# Side-chain swaps in a nanobody against an Agathobacter response regulator

The target is a response regulator from Agathobacter, possibly a single domain of it.

Target sequence: MRVLNIEDDTFKHNDICKALSGCGIKDIEWSNNLADGWKQIKNSIDSNNPYDLIITDMYYPDEPGGREEQSGDVLIDRVIKNKITIPVILCSSVNLKYPEIYGCVYYSRERNWEADMQKLVNSLVAG

Starting nanobody, numbered sequentially along the chain: DVQLQASGGGSVQAGGSLRLSCVASQNPETLFSVGWYRQVPGSQRERVALIFRDVTAYAGSVEGRFTISRDNAKNSIYLQMNNLKPEDSAVYYCRAVGGSSYWGQGTQVTVSS

Structure prediction before any mutation:
Amino acid sequence: MRVLNIEDDTFKHNDICKALSGCGIKDIEWSNNLADGWKQIKNSIDSNNPYDLIITDMYYPDEPGGREEQSGDVLIDRVIKNKITIPVILCSSVNLKYPEIYGCVYYSRERNWEADMQKLVNSLVAG
Amino acid sequence: DVQLQASGGGSVQAGGSLRLSCVASQNPETLFSVGWYRQVPGSQRERVALIFRDVTAYAGSVEGRFTISRDNAKNSIYLQMNNLKPEDSAVYYCRAVGGSSYWGQGTQVTVSS
């Protein structure tokens, strides 16, 4: 299973990798901004080696080296608008539900968000 | 590209009301989401309210006092702000998402004690 995680916080990225490792997933690519993440998604499709899962935060820069912005909703809009069928999980402290994506995980260091993430991912592997 | 023009800011005493307006260059129904954000100098912009499809969402600090709405026939998005507090003083921006993020020019809201 080939995963792309779009996230600008190194500690959160590592936490997500640990949670996915618990599901037996080791092939995790990382992007820290919208422009590069979107380019990686398109390149994966164009090369006929698409990601099997996209995990995105809500808040990361639009461009490399930019200021943090609410960019995850732009990513989600692009995935939907371009009819990309790769499952998307929003993993964020922003508590919004998007019915067109595969799932949402409320990320907080004060709760067991790892269990929620692993449940969603295990359902993909089982299907 | 989506063009957005915000208006309706001003000065008001605490407990007062204001209504912000934002005119979009296209029907808001065609956009993924529309919303209002605010910024105090030296801070990041914070989400105040948004609409995506038929769902509205509010920041906890404004829930019950502010109401977001849209008029698709007028290409307009509104923020009705009631029971205003000094903490609501900020520059308010409208935002649209449709392939990209688009921002209006800000409108100043000032609430005095």

All structures and outcomes here come from computational prediction, and none has been measured.

## 1. Leu50→Phe + Gly99→Asn

The starting nanobody is the first template. Its Leu50, in CDR2, grazes the target's Leu96, while Gly99, in CDR3, hydrogen-bonds through its backbone to the target's helical Asp77 and Arg78. The pair of swaps is predicted to be highly damaging and is dropped. No reliable complex emerges. Both add bulk, so crowding is plausible at either site.

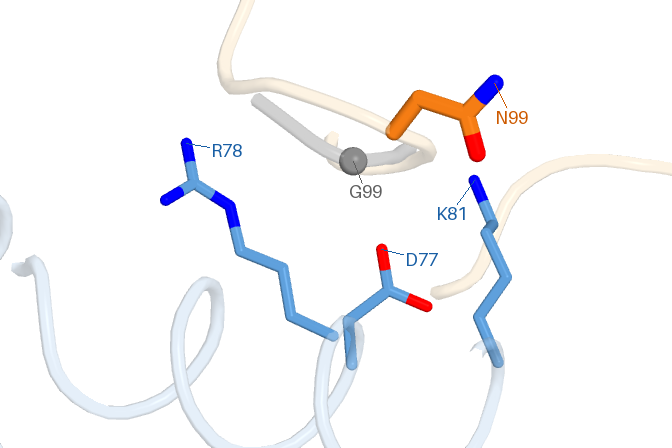
Gly99→Asn is laid onto the template's pose near Asp77, Arg78 and Lys81, with the old side chain gray, the new one orange and target residues blue. Dashes in these pictures mark polar contacts in a single prediction; the discussion ignores those that don't recur across predictions.

## 2. Arg95→Leu

Arg95 in CDR3 forms a salt bridge with the target's Asp73 and a hydrogen bond to the backbone of its Gln70. With leucine here, the design ranks far worse and is discarded. Its placement on the target is uncertain, but leucine's side chain can make neither bond, which probably explains the loss.

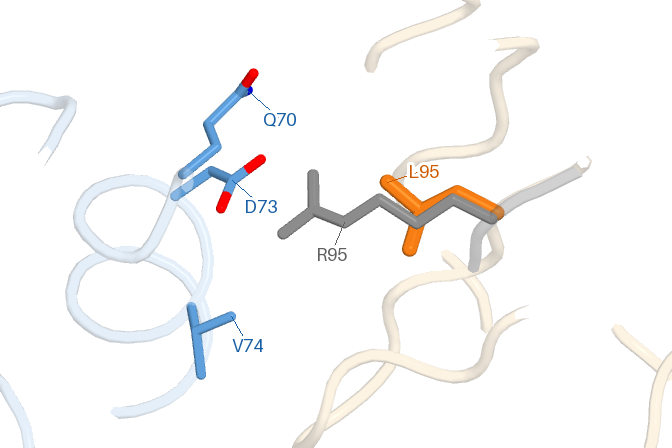
Arg95→Leu is overlaid on the template's pose beside the target's Gln70, Asp73 and Val74.

## 3. Leu50→Lys

This swap puts a charge on the CDR2 residue that brushes the target's Leu96. The design is predicted to bind much worse, so the template stays. There is no dependable pose to inspect. Lysine may be a poor fit because a charge is costly to bury beside a hydrophobic neighbor.

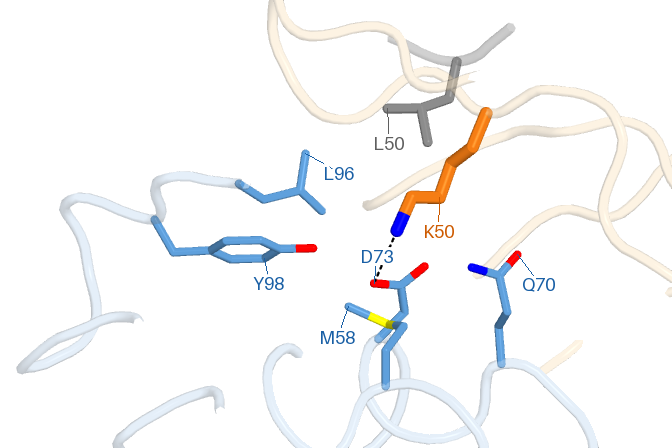
Leu50→Lys is shown with the target's Gln70, Asp73, Leu96 and Tyr98.

## 4. Phe52→Tyr + Gly99→Thr

Phe52 in CDR2 rests against Leu96 and Tyr98 in a target loop, and the binder's Gly99 bonds to the helix through its backbone. The combination ranks far below the template and is set aside. The model finds no convincing arrangement, leaving open whether the added hydroxyl at 52 or the branched side chain at 99 is responsible.

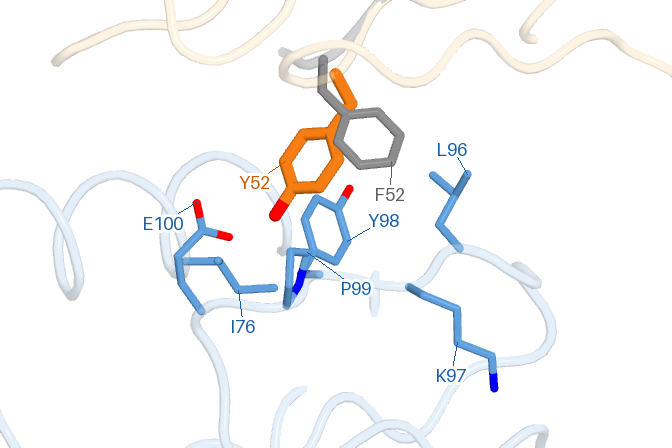
Phe52→Tyr is laid onto the template's pose along the target's Leu96 to Glu100.

## 5. Gly99→Trp

Here Gly99, the backbone partner of the target's Asp77 and Arg78, changes alone. Tryptophan is predicted to be severely damaging and is not kept. No trustworthy pose results. Glycine may let CDR3 approach the helix closely, or adopt a bend that other residues disfavor, which could also account for designs 1 and 4.

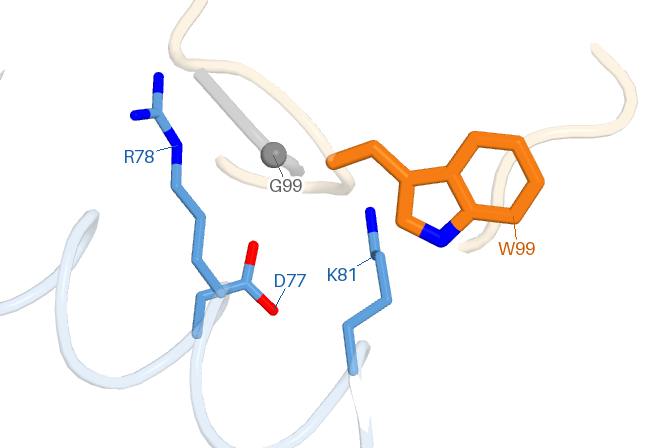
Gly99→Trp is overlaid on the template's pose by the target's Asp77, Arg78 and Lys81.

## 6. Leu50→Met + Arg53→Lys

In CDR2, Leu50 lightly touches the target's Leu96, and Arg53 forms a salt bridge with its Glu100. The swaps are predicted to be tolerated, but bring no clear gain, and the template is unchanged. Met50 packs against Leu96, Lys53 lies along Glu100 and keeps the bridge, and the binder's Arg95 now also leans on the target's Gln70. Each swap preserves its position's chemistry, probably the reason so little changes.

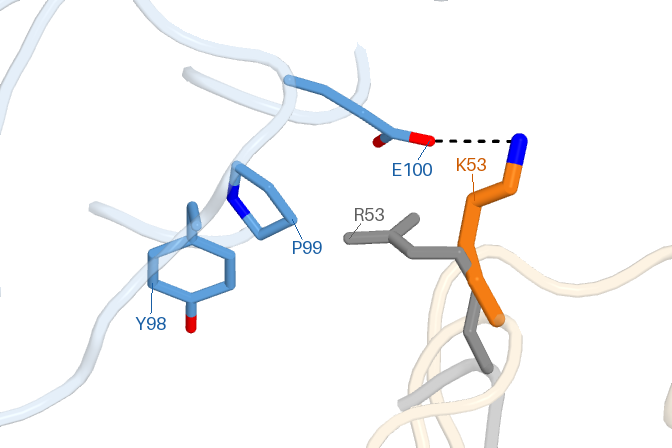
Arg53→Lys is shown beside the target's Tyr98, Pro99 and Glu100.

## 7. Phe32→Leu

Phe32 in CDR1 lies against Asp73, Ile76 and Asp77 on the target's helix and against Tyr98 in its loop. Leucine is predicted to bind far worse and is rejected. The complex is no longer well defined. Hydrophobicity alone seems insufficient, as spanning helix and loop may take a broad, flat ring.

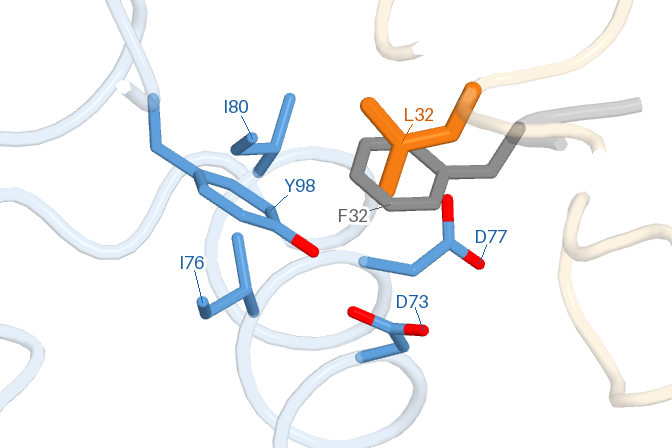
Phe32→Leu is shown among the target's Asp73, Ile76, Asp77, Ile80 and Tyr98.

## 8. Ser101→Lys

Ser101 in CDR3 makes only glancing contact with the target's Val74. The lysine design ranks much worse, so serine stays. No credible pose is found, and the slight original contact does not explain so large an effect.

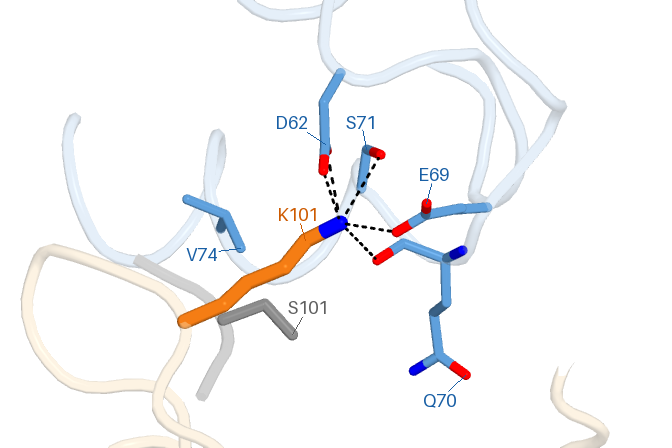
Ser101→Lys is shown near the target's Glu69, Gln70, Ser71 and Val74.

## 9. Gly98→Tyr

The binder's Gly98, in CDR3, just reaches the target's Asp77 and Lys81. Tyrosine is predicted to be strongly advantageous, and this design becomes the template. The new ring packs against Lys81. An aromatic face suits lysine's long hydrocarbon stem, so the gain likely comes from covering surface that glycine left open.

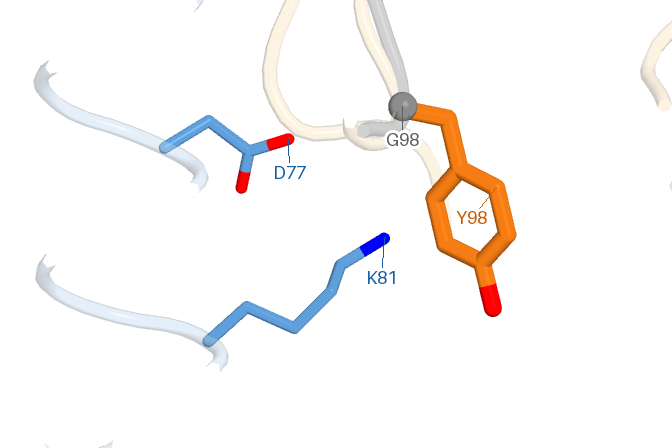
Gly98→Tyr is shown with the target's Asp77 and Lys81.

## 10. Phe52→Val + Ala57→Asp

In the new template, Phe52 sits against the target's Tyr98 and Pro99, and Ala57, also in CDR2, skims its Leu96. This design ranks better, and both swaps are carried forward. Val52 keeps the contact with the target's Tyr98, while the binder's Asp57 and Leu50 both pack against Leu96. A smaller residue at 52 may let CDR2 settle closer to the loop, though neither swap is tested alone.

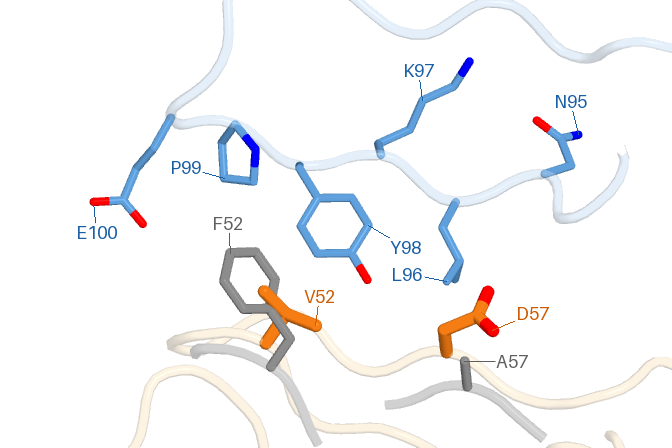
Phe52→Val + Ala57→Asp is shown along the target's loop from Asn95 to Glu100.

## 11. Arg53→Ser + Arg95→Gln + Gly99→Leu + Ser100→Gly

The binder's Arg53 pairs with the target's Glu100, and Arg95 engages Asp73 and Gln70. In CDR3, Gly99 bonds to the helix and Ser100 brushes the target's Val74 and Arg78. Together the swaps are predicted to be very damaging, and none is retained.

Ser53 offers Glu100 only a hydrogen bond, Gln95 has no stable partner, and Gly100 still grazes Val74. Leu99 keeps the backbone bonds and adds packing on the target's Arg78 and Lys81, so a side chain can fit there. The lost salt bridges are a likely cause, but the blame cannot be divided.

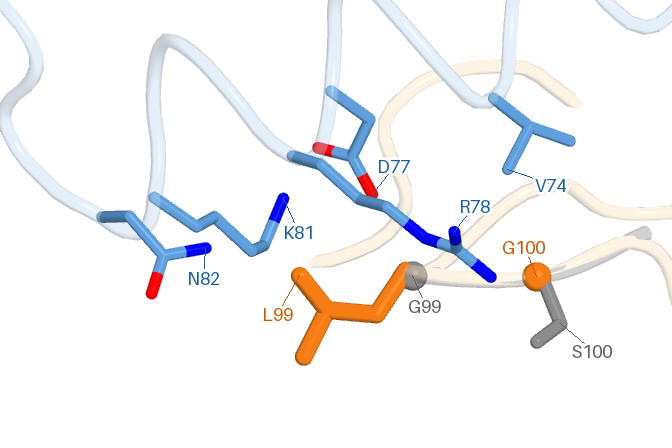
Gly99→Leu + Ser100→Gly is shown against the target's Val74, Asp77, Arg78 and Lys81.

## 12. Leu31→Phe + Val34→Thr + Val55→Arg + Thr56→Ile

None of these residues, 31 and 34 in CDR1 or 55 and 56 in CDR2, is in consistent contact with the target. The design is predicted to bind better and takes over as the template. Arg55 packs against the target's Pro99 and forms a salt bridge with Glu100. The other new residues stay out of steady contact, and the binder's Leu50 loses its packing on Leu96. Added positive charge near Glu100 is a plausible explanation, though indirect effects of the other swaps remain possible.

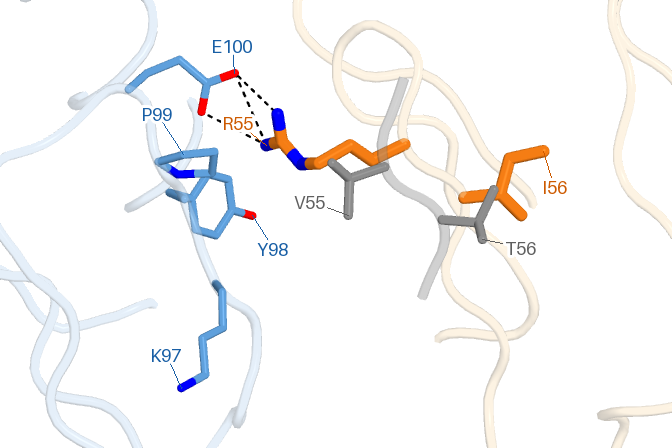
Val55→Arg + Thr56→Ile is shown next to the target's Lys97, Tyr98, Pro99 and Glu100.

## 13. Thr30→Ser + Arg55→Glu + Ile56→Thr + Asp57→Ala

Thr30 in CDR1 grazes the target's Lys81. In CDR2, Arg55 engages the target's Pro99 and Glu100, Ile56 has no regular partner, and Asp57 rests on Leu96. The design ranks far worse, and the template holds.

Ser30 and Thr56 behave like their predecessors, but Glu55 loses contact and Ala57 retains only a light touch on Leu96. Repulsion between Glu55 and the target's Glu100 may contribute, along with the thinner packing at 57.

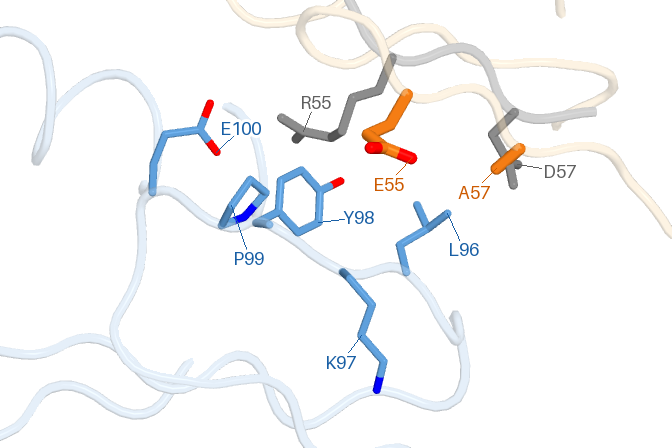
Arg55→Glu + Asp57→Ala is shown facing the target's Leu96 to Glu100.

## 14. Phe32→Leu + Arg55→Tyr + Arg95→Ala + Gly99→Arg

Phe32 now contacts the target's Ile76, Asp77, Ile80 and Tyr98. The binder's Arg55 and Arg95 pair with Glu100 and Asp73 respectively, and Gly99 bonds to the helix. Predicted binding is much worse, and the design is abandoned. It has no reliable pose. Phe32→Leu was heavily penalized alone in design 7, so little can be learned about the other swaps.

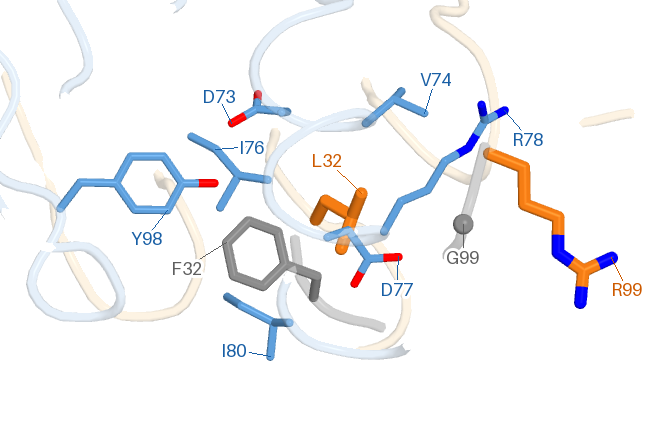
Phe32→Leu + Gly99→Arg is shown with the target's Ile76, Asp77, Arg78, Ile80 and Tyr98.

## 15. Leu50→Phe + Tyr98→Gln + Gly99→Ala + Ser101→Phe

The binder's Leu50 and Ser101 lightly touch the target's Leu96 and Val74 respectively, its Tyr98 covers Lys81, and its Gly99 bonds to Asp77 and Arg78. This set is predicted to be highly damaging and goes no further. The model cannot place the nanobody with confidence. Losing the ring at 98 probably costs something, but added bulk at the other positions could matter as much.

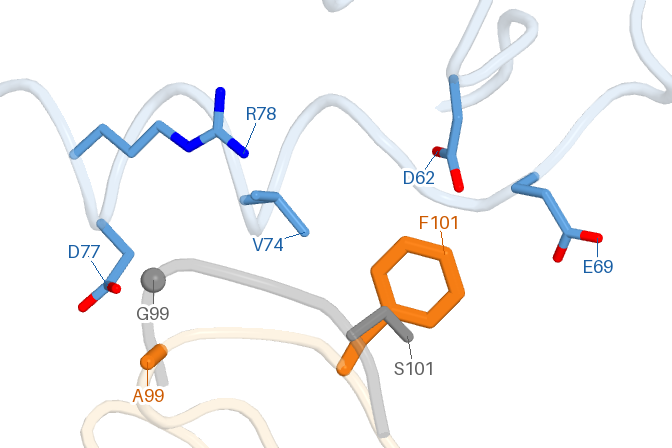
Ser101→Phe + Gly99→Ala is shown near the target's Glu69, Val74, Asp77 and Arg78.

## 16. Thr30→Asp + Arg53→Lys

The binder's Thr30 sits at the fringe of the target's Lys81, and Arg53 packs and pairs with Glu100. The design ranks about level with the template, which is retained. Asp30 makes no lasting contact, and Lys53 only brushes Glu100. The bridge from 53 may be dispensable now that the binder also has Arg55.

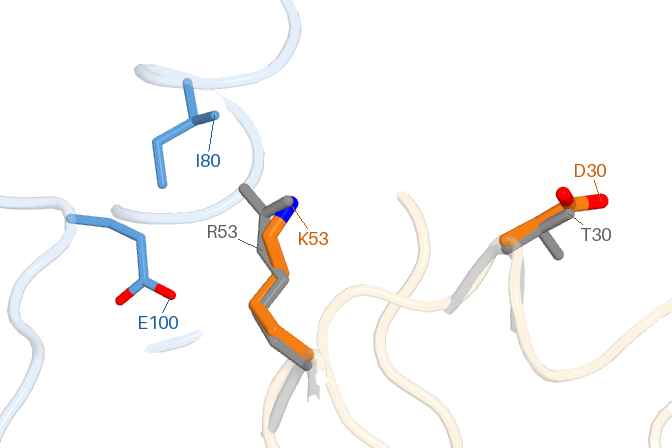
Arg53→Lys + Thr30→Asp is shown with the target's Ile80 and Glu100.

## 17. Phe32→Leu + Arg95→Lys

Phe32 spans the target's helix and loop, while Arg95 holds its Asp73 and Gln70. Both swaps are chemically conservative. The design is predicted to bind far worse and is not adopted. No dependable complex forms in the model. Leucine at 32 could explain this alone, so whether lysine can serve at 95 remains open.

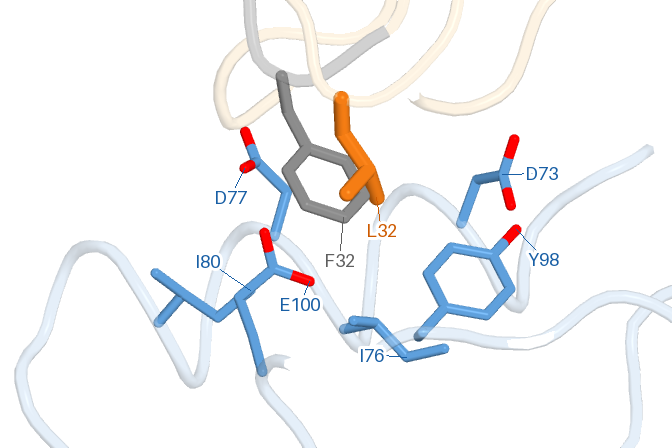
Phe32→Leu is shown near the target's Asp73, Ile76, Asp77, Ile80 and Tyr98.

## 18. Val97→Arg

Val97 in CDR3 nestles against Asp73, Val74 and Asp77 on the target's helix. Arginine ranks much worse, and valine stays. No convincing pose results. Despite the nearby aspartates, the site probably needs a compact hydrophobic group and lacks room for a long charged one.

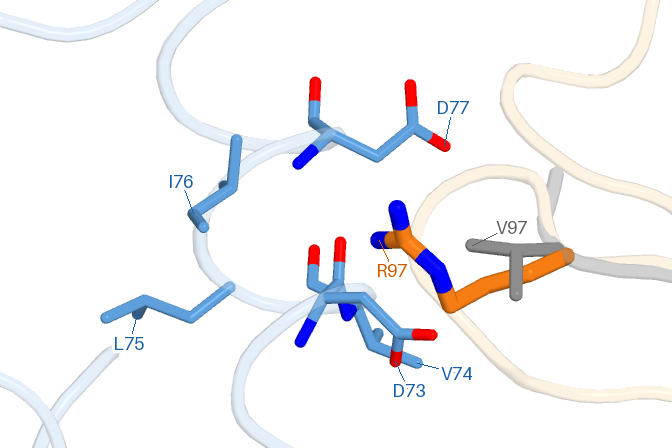
Val97→Arg is laid onto the template's pose against the target's Asp73 to Asp77.

## What this target wants from a binder

The best overall is design 12, which combines the swaps from designs 9, 10 and 12. It ranks far better than the start and has a confidently predicted interface.

Final sequence: DVQLQASGGGSVQAGGSLRLSCVASQNPETFFSTGWYRQVPGSQRERVALIVRDRIDYAGSVEGRFTISRDNAKNSIYLQMNNLKPEDSAVYYCRAVYGSSYWGQGTQVTVSS

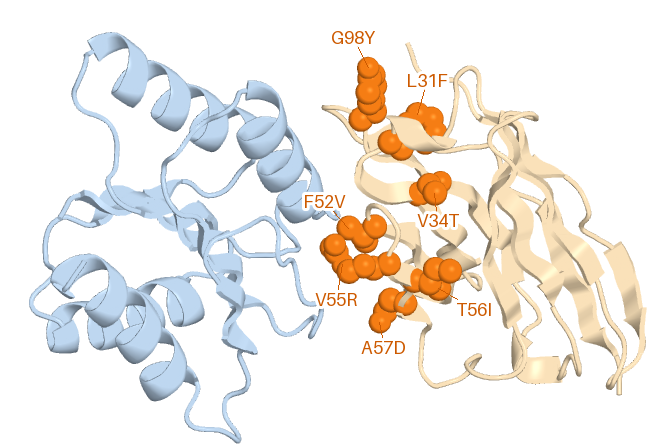
The final complex is shown with the target pale blue, the binder pale orange and side chains that differ from the start as orange spheres.

Along the target's helix, the predictions favor binder Phe32 reaching from Ile76, Asp77 and Ile80 to the loop's Tyr98, Arg95 holding Asp73 and Gln70, and a compact Val97 against Val74. They favor an aromatic ring at binder position 98 over Lys81, the largest gain from one design, and glycine at 99, whose backbone bonds to Asp77 and Arg78.

Along the target's loop, they favor positive charge facing Glu100, from Arg55 and either arginine or lysine at 53. Val52 against the target's Tyr98 and Asp57 against Leu96 are supported as a pair, and binder position 50 accepts leucine or methionine.

The framework contacts are untested: Tyr37 hydrogen-bonds to the target's Gln70, Arg47 packs against Leu96, and Arg45 sits close to the like-charged Arg67.

The predictions disfavor leucine at binder positions 32 or 95, lysine at 50 or 101, arginine at 97 and tryptophan at 99. Other replacements of Gly99, and an acid at 55, also warrant caution, although they appear only alongside other swaps.